# Nanobody design against an Hsp20/alpha crystallin family protein

Target, an Hsp20/alpha crystallin family protein from unclassified Halobacteriales: MTDGGAEAVDVHEYDDEIRVVADVPGTSRDRIDVRCDGRAVAIRADRDGPPFVARVDLPAYVDDGSGELQFNNGVLEVTFDRDTDPANIGFH

Starting nanobody (VHH), numbered sequentially along the chain: QVQLVESGGGLVQAGGSLRLSCAASGSISNALFVGWYRQAPGKQRELVAAITSSGYIDYADSVKGRFTLSRDNAKNTVYLQMNSLKPEDTAVYYCNVEDFEDYWGQGTQVTVSS

In silico complex, binder last:
Amino acid sequence: MTDGGAEAVDVHEYDDEIRVVADVPGTSRDRIDVRCDGRAVAIRADRDGPPFVARVDLPAYVDDGSGELQFNNGVLEVTFDRDTDPANIGFH
Amino acid sequence: QVQLVESGGGLVQAGGSLRLSCAASGSISNALFVGWYRQAPGKQRELVAAITSSGYIDYADSVKGRFTLSRDNAKNTVYLQMNSLKPEDTAVYYCNVEDFEDYWGQGTQVTVSS
């Protein structure tokens, strides 16, 4: 029953960015909502049938205001600038 | 951590109205999904009405035209106005917020008598 929430979501870590990729067929860009708090990403996409919902912890801190969203051919890609200085994210 | 408190449930005659409220302990204005589910005895929990952060609103077919979802972000509160109530609307109604975690209230009972 623990489903993990890892429905077709891949996270790619690079030196200067983190890229989150998901297969979300049957929706459109205006039906996709993405949130990021600097260390986690939550995605919801409305579509015919069950909505797509995913939550993923990122392997590194990111600038949550840097997200760029691309949606092409049913593939969602969200790219964030990596924040390599954890002190700038804050622990409070 | 967001705490959700439902209110406004009760006993009402068929054809009557109730307004449910769900007060959140923190901001829900940017949540991915805010809305209401219900569960009748012996049935699965089902979506009633929900609103996304972009303002898209989804209603179950069984409640369209009778129920209205609204939100007051300044009060961190979501409302469900239920009109023309039917006995089959009898259920425990749960407030739900989807964000980085999935938050649920404890539920409020709605009972519609014929």

All structures are computed, and every statement about binding is a prediction from modeled interfaces, not a measurement.

## Round 1

Asn30Gly/Leu32Lys, in the binder's CDR1, ranks lower than the starting design. Glycine loosens the backbone and lysine puts a charge in place of a hydrophobic side chain. Neither design docks reliably, so contacts cannot explain the difference. The start remains the incumbent, the best design so far.

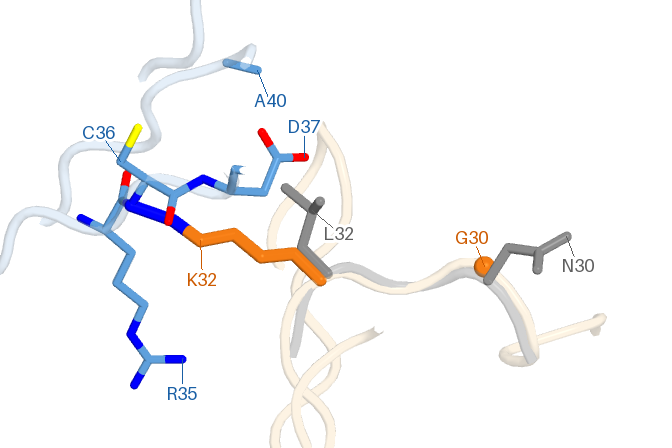
Asn30Gly/Leu32Lys near target Arg35, Cys36, Asp37 and Ala40, with the old binder overlaid on the new pose, old side chains gray, new ones orange and target residues blue. Throughout, dashed lines are the polar contacts of just the one model drawn; the text goes by what most predictions agree on, which may be fewer bonds.

## Round 2

Phe100Gln, in CDR3, is disfavored by the calculation and dropped. An aromatic ring gives way to a polar amide, but with the binder's placement still uncertain, no particular contact can be blamed.

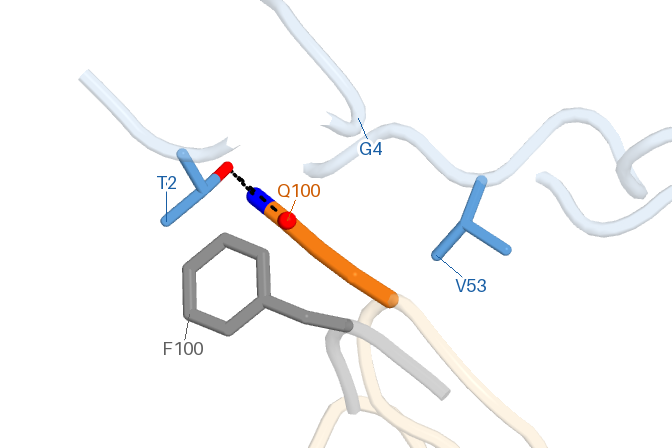
Phe100Gln near target Thr2, Gly4 and Val53, with the old binder overlaid on the new pose.

## Round 3

Ser54Arg/Tyr56Leu/Asp99Arg is expected to be a weaker binder than the start, which stays. The mutations add positive charge to CDR2 and CDR3 and remove a ring from CDR2. Again, no dependable binding mode emerges to interpret.

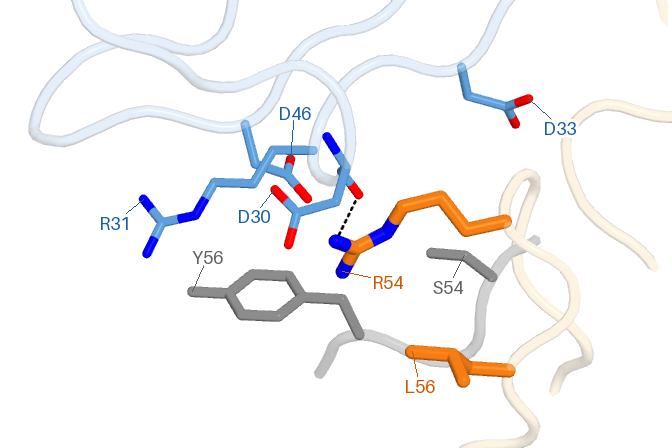
Ser54Arg and Tyr56Leu beside target Asp30, Arg31, Asp33 and Asp46.

## Round 4

Phe33Arg/Ser54Arg ranks higher and becomes the incumbent. The binder now settles into a defined position. In CDR2, Arg54 hydrogen-bonds to the backbone of target Ile32. In CDR1, Arg33 lies against target Arg44 despite their like charges.

Arginines can stack through their flat guanidinium groups, and the target's acidic surroundings may offset the repulsion. The gain belongs to the pair, since neither mutation is tested alone.

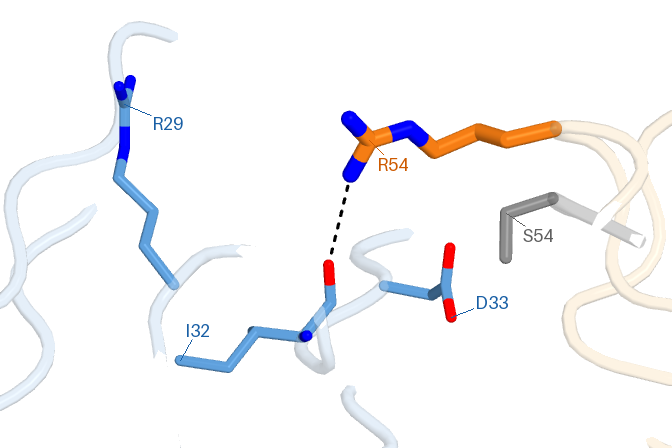
Ser54Arg with target Arg29, Ile32 and Asp33.

## Round 5

Leu32Ala/Phe100Val is computed to be strongly unfavorable and is discarded. In the incumbent, Leu32 of CDR1 rests on target Asp33, Val34, Arg35 and Ala42. Phe100 of CDR3 covers target Arg35, Cys36, Asp37, Ala40, Val41 and Ala42, while its backbone hydrogen-bonds to target Arg55.

With both side chains shortened, the binder has no clear placement. These target strands probably need more nonpolar bulk than alanine and valine supply.

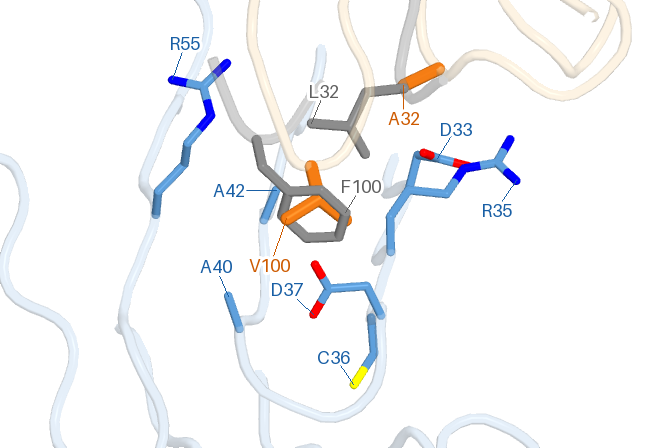
Leu32Ala/Phe100Val with target Asp33, Arg35, Cys36, Asp37, Ala40, Ala42 and Arg55.

## Round 6

The calculation disfavors Asn30Trp/Ala31Tyr, in CDR1, so the incumbent stands. Like the asparagine before it, Trp30 leans on target Arg35 and makes a backbone hydrogen bond with it. Tyr31 only grazes that arginine, as alanine did. The large rings find no new partners, though the contacts do not explain the decline.

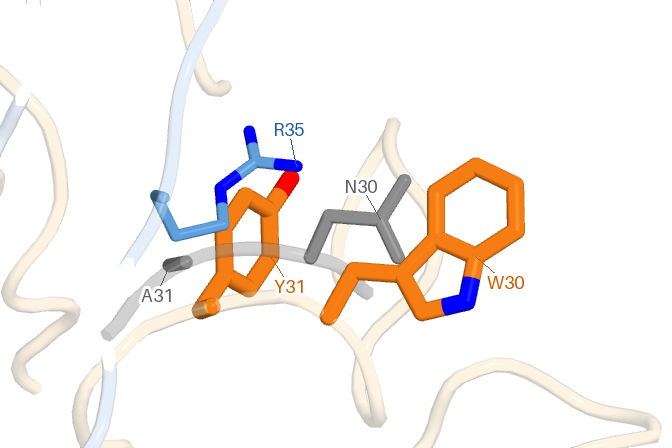
Asn30Trp/Ala31Tyr beside target Arg35.

## Round 7

Asp58Asn/Glu98Trp ranks lower and is not kept. In CDR3, Glu98 gives up a salt bridge with target Arg44, and the tryptophan spreads over target Asp33, Val34, Ala42, Ile43 and Arg44. In CDR2, Asp58 has no stable partner, and Asn58 merely brushes target Asp30.

The binder shifts. Its Arg33 gains a salt bridge with target Asp33, and framework Tyr37 reaches target Asp46 and Pro51. Meanwhile, binder Asn30 leaves target Arg35 and binder Leu32 leaves target Asp33. These mixed changes do not reveal which mutation is costly.

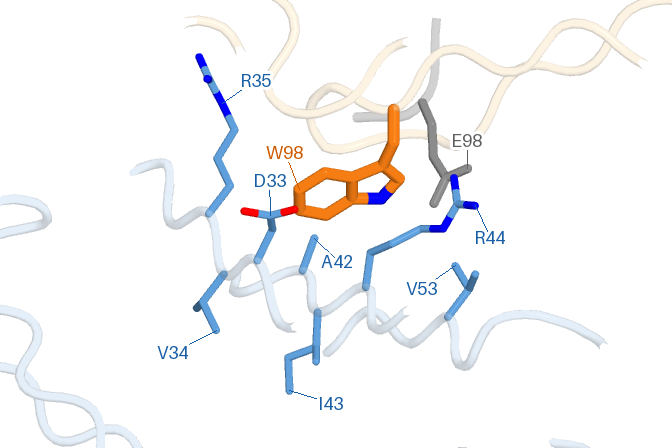
Glu98Trp with target Asp33, Val34, Arg35, Ala42, Ile43, Arg44 and Val53.

## Round 8

Thr52Tyr/Tyr56Phe/Glu98Trp is favored by the calculation and takes over as incumbent. In CDR2, Thr52 touches only target Asp33, whereas Tyr52 also reaches target Arg31 and Asp46, hydrogen-bonding to the latter. Phe56 keeps the old contact with target Arg31 and adds Asp30. Trp98 again trades the salt bridge for broad coverage, now including target Arg35.

As the binder shifts, its Arg33 meets target Asp33 and its Tyr37 hydrogen-bonds to target Arg44 and Asp46. The same CDR1 contacts are lost as in round 7. Because Trp98 appears in both rounds, its value may depend on the accompanying CDR2 residues.

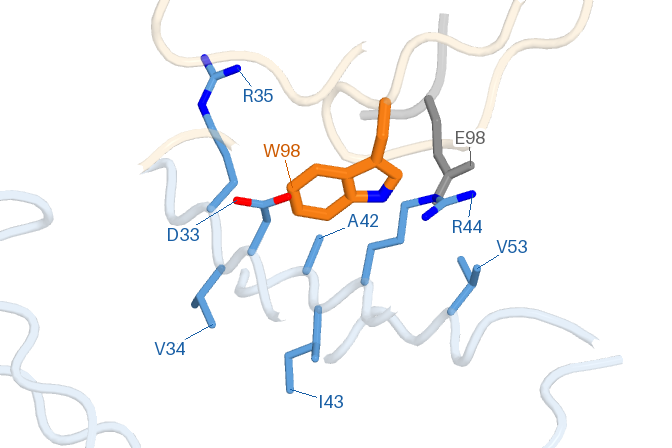
Glu98Trp against target Asp33, Val34, Arg35, Ala42, Ile43, Arg44 and Val53.

## Round 9

Arg54Lys/Phe56Trp, in CDR2, ranks far lower and is set aside. The incumbent's Arg54 sits near the like charge of target Arg29, and its Phe56 lies on target Asp30 and Arg31. The variant has no trustworthy pose. Lysine leaves the charge conflict in place and tryptophan may be too large for this loop, but their effects cannot be separated.

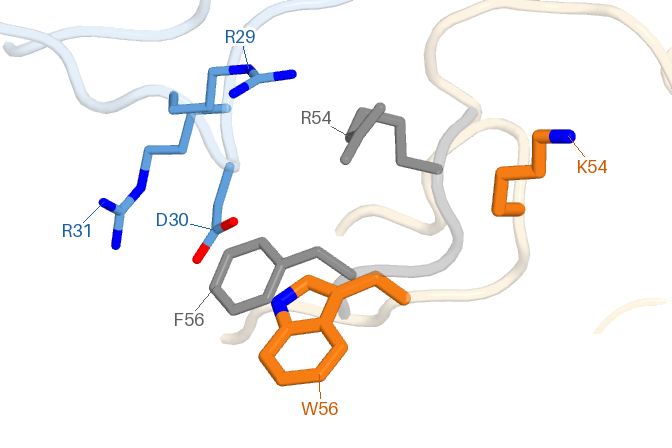
Arg54Lys/Phe56Trp near target Arg29, Asp30 and Arg31, with the variant overlaid on the earlier pose.

## Round 10

A much weaker binder is expected from Arg33Lys/Phe56Arg, and the incumbent is retained. Binder Arg33 lies against target Asp33 and Arg44 and forms a salt bridge with Asp46. Lysine keeps the charge but lacks the flat group suited to stacking, while Arg56 replaces a ring with a positive charge beside target Arg31. Either could contribute to the loss of reliable docking.

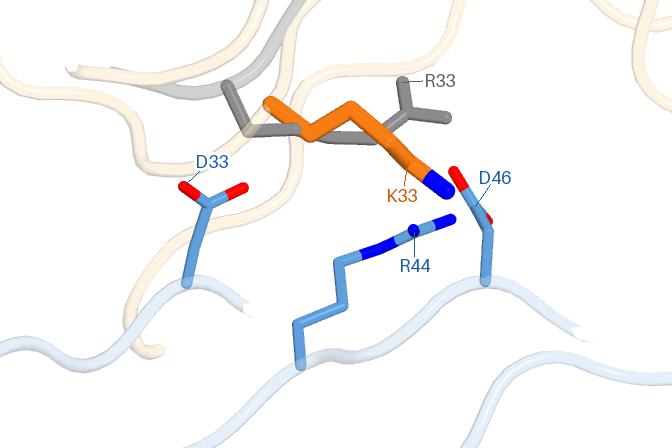
Arg33Lys near target Asp33, Arg44 and Asp46, with the variant overlaid on the earlier pose.

## Round 11

Arg33Tyr/Phe56Arg is computed to be unfavorable and is not adopted. Tyr33 contacts and hydrogen-bonds to target Arg44 and Asp46, but cannot form the salt bridge. Arg56 touches target Asp30 and loses Arg31. Elsewhere, binder Leu32 gains target Arg35, Tyr52 leaves target Asp33, Trp98 leaves target Arg35, and Asp102 moves from target Arg44 to Val53.

This variant differs from that of round 10 only at position 33 and keeps a defined pose. A flat, hydrogen-bonding side chain therefore seems to suit the site better than lysine does.

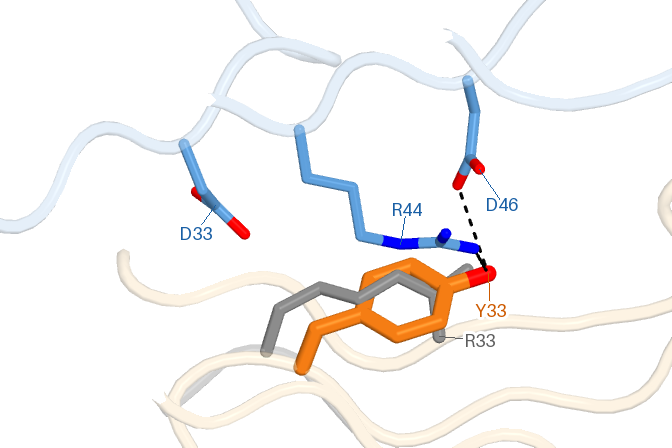
Arg33Tyr with target Asp33, Arg44 and Asp46.

## Round 12

Phe100His is heavily disfavored by the calculation, so phenylalanine stays. Its ring covers target Arg35, Cys36, Asp37, Ala40, Val41, Ala42 and Arg55, and with histidine the binder's placement becomes uncertain.

This single mutation isolates the position. Histidine is aromatic but smaller and more polar, suggesting that the patch needs a sizable hydrophobic ring. The glutamine and valine variants fit that reading.

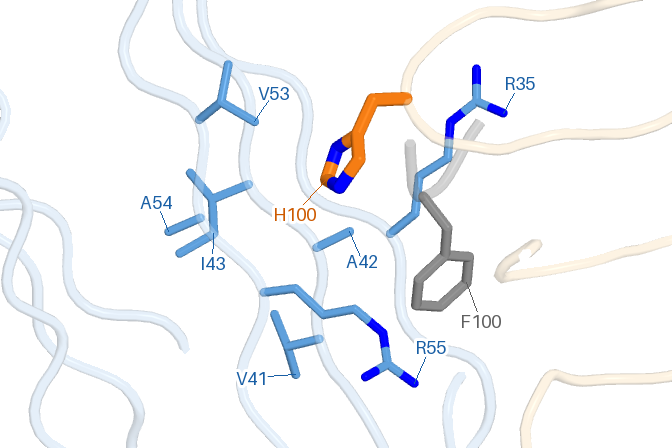
Phe100His with target Arg35, Val41, Ala42, Ile43, Val53, Ala54 and Arg55.

## Round 13

Ser53Ala/Asp58Gln, in CDR2, falls far below the incumbent in rank and is dropped. Ser53 hydrogen-bonds to target Asp33 through both side chain and backbone, and Asp58 now forms a salt bridge with target Arg31. The mutations remove the hydroxyl and the charge together, and no convincing pose remains. Losing a short hydrogen-bond donor next to an aspartate is a plausible cost, though it is not isolated here.

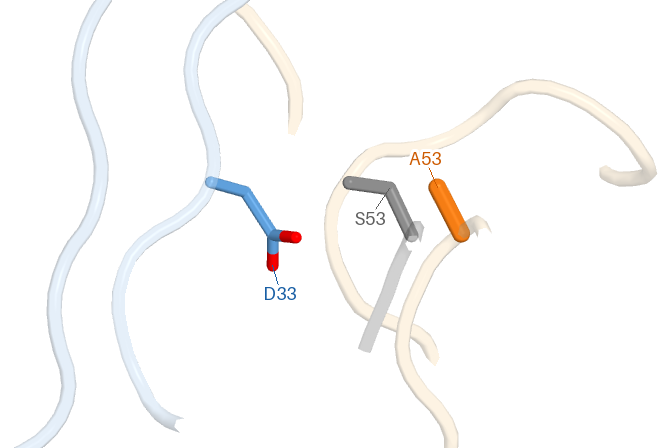
Ser53Ala beside target Asp33, with the variant overlaid on the earlier pose.

## Round 14

Tyr52Ala/Asp58Asn is expected to bind much more weakly, leaving the incumbent unchanged. Alanine cannot reproduce the way Tyr52 spans target Arg31, Asp33 and Asp46, nor its hydrogen bond to Asp46. Asparagine lacks the charge that pairs Asp58 with target Arg31. The binder no longer docks reliably, perhaps because both supports for target Arg31 go at once.

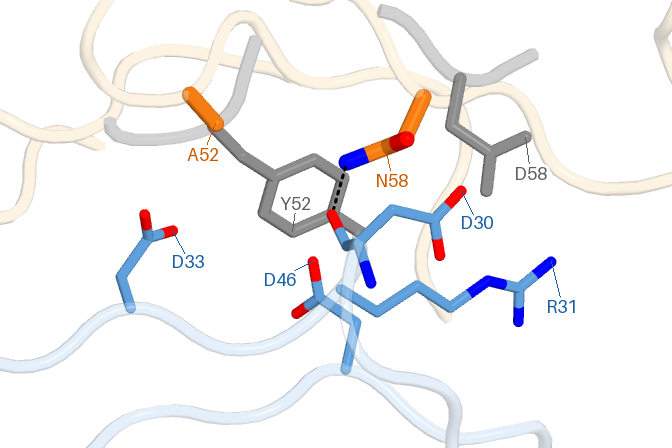
Tyr52Ala/Asp58Asn with target Asp30, Arg31, Asp33 and Asp46.

## Round 15

The calculation favors Asp58Tyr, which becomes the incumbent. A tyrosine lying against target Arg31 replaces the salt bridge. Binder Tyr52 gains a hydrogen bond to the same arginine and Leu32 picks up target Arg35, while binder Tyr37 loses its bond to target Asp46.

The salt bridge is thus dispensable, at least when a ring takes its place. Tyrosine may offer the arginine a broader surface and possibly a cation–π interaction, which the amides tried at this position cannot.

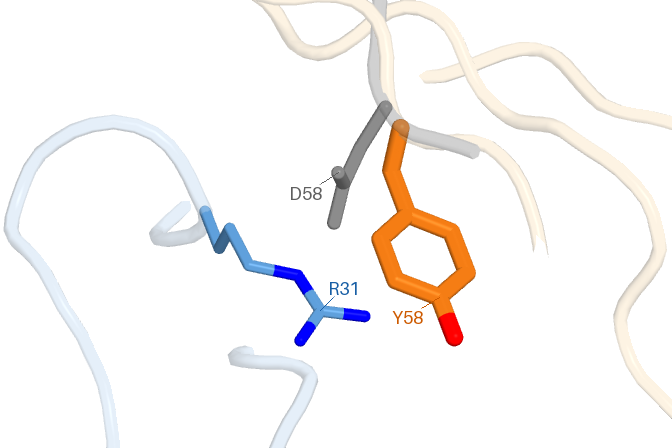
Asp58Tyr against target Arg31.

## Round 16

Arg54Ser/Ile57Thr, in CDR2, is expected to be a stronger binder and is carried forward. Arg54 forms a salt bridge with target Asp30 but also presses against the like-charged target Arg29. Serine, the starting residue, touches target Asp30 and hydrogen-bonds to its backbone without that conflict.

Neither isoleucine nor threonine at position 57 contacts the target steadily. Relief of repulsion at position 54 is the likelier explanation, although an indirect effect of Thr57 is possible.

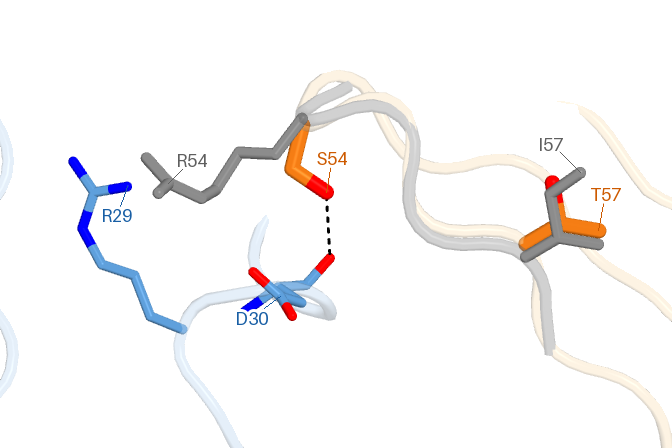
Arg54Ser/Ile57Thr near target Arg29 and Asp30.

## Round 17

Phe56Tyr ranks about level with the incumbent, which keeps its phenylalanine. Both rings lie on target Asp30 and Arg31. The added hydroxyl finds no new partner, suggesting that the ring is what this CDR2 position contributes.

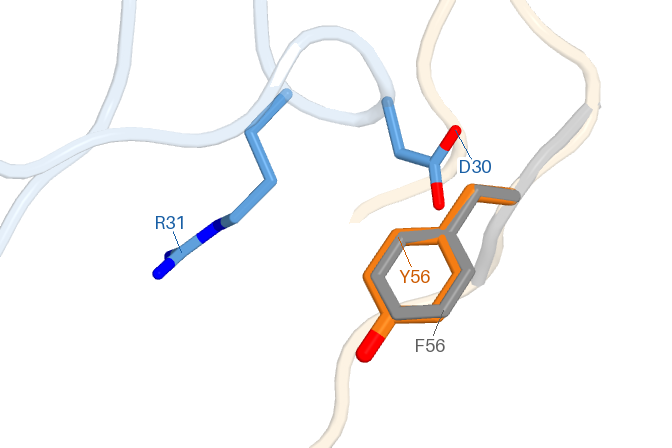
Phe56Tyr with target Asp30 and Arg31.

## Round 18

Tyr58Leu/Asp102Glu is computed to be highly unfavorable and is not retained. In the incumbent, Tyr58 lies on target Arg31, and Asp102 of CDR3 forms a salt bridge with target Arg44. The variant docks differently, with Leu58 on target Ile89 and Glu102 on target Phe91. Losing the ring, lengthening the acid, or both may undermine the earlier arrangement.

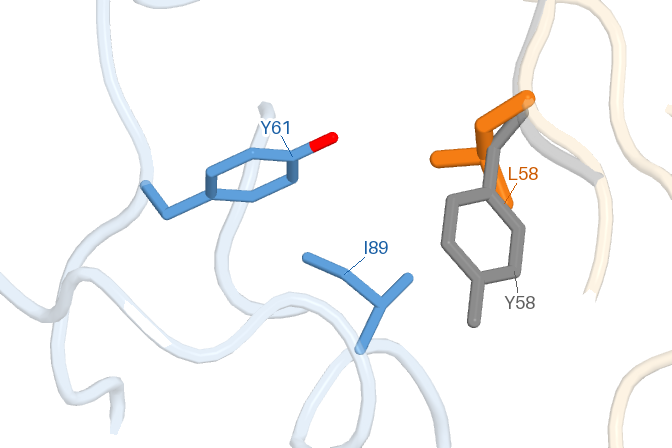
Tyr58Leu near target Tyr61 and Ile89, with the old binder overlaid on the new pose.

## The final design and what the target wants

The best design is the incumbent from round 16: QVQLVESGGGLVQAGGSLRLSCAASGSISNALRVGWYRQAPGKQRELVAAIYSSGFTYYADSVKGRFTLSRDNAKNTVYLQMNSLKPEDTAVYYCNVWDFEDYWGQGTQVTVSS

It carries Phe33Arg/Thr52Tyr/Tyr56Phe/Ile57Thr/Asp58Tyr/Glu98Trp, ranks far higher than the start, and has a confidently predicted interface.

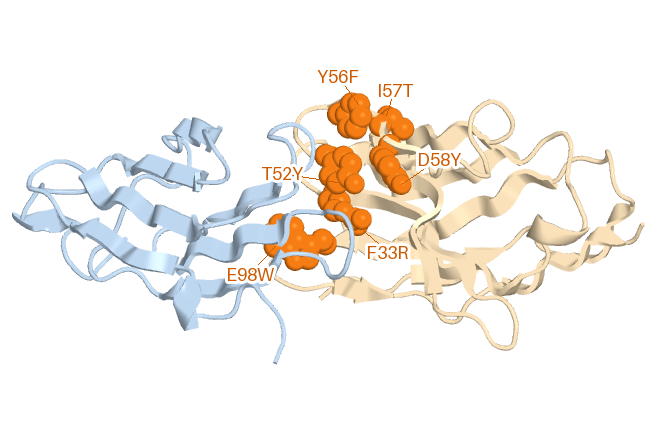
The whole final complex, with the target pale blue, the binder pale orange and side chains that differ from the start as orange spheres.

On the target's strands, the predictions favor large hydrophobic rings from CDR3. Binder Phe100 covers target Arg35, Cys36, Asp37 and Ala42, and has the clearest individual support. Trp98 covers target Asp33, Arg35 and Ala42 through Arg44, though its benefit appears only in combination. Around these rings, binder Leu32 touches target Arg35, Asp99 and Asp102 form salt bridges with target Arg35 and Arg44 respectively, and framework Tyr37 hydrogen-bonds to target Arg44.

At the target's charged loops, the predictions favor flat side chains. Binder Tyr52, Tyr58 and either phenylalanine or tyrosine at 56 surround target Arg31, with Tyr52 also hydrogen-bonding to target Arg31 and Asp46. Binder Arg33 lies against target Arg44 while pairing with Asp46. Small polar residues suit positions 53 and 54, where serines hydrogen-bond to target Asp33 and the backbone of target Asp30.

The calculations argue against smaller or more polar residues at binder position 100 and against lysine at 33. With less certainty, because the mutations come in groups, they also disfavor stripping the rings from 52, 56 or 58, removing the hydroxyl at 53, adding bulk at 30 and 31, and keeping a positive charge at 54 beside target Arg29.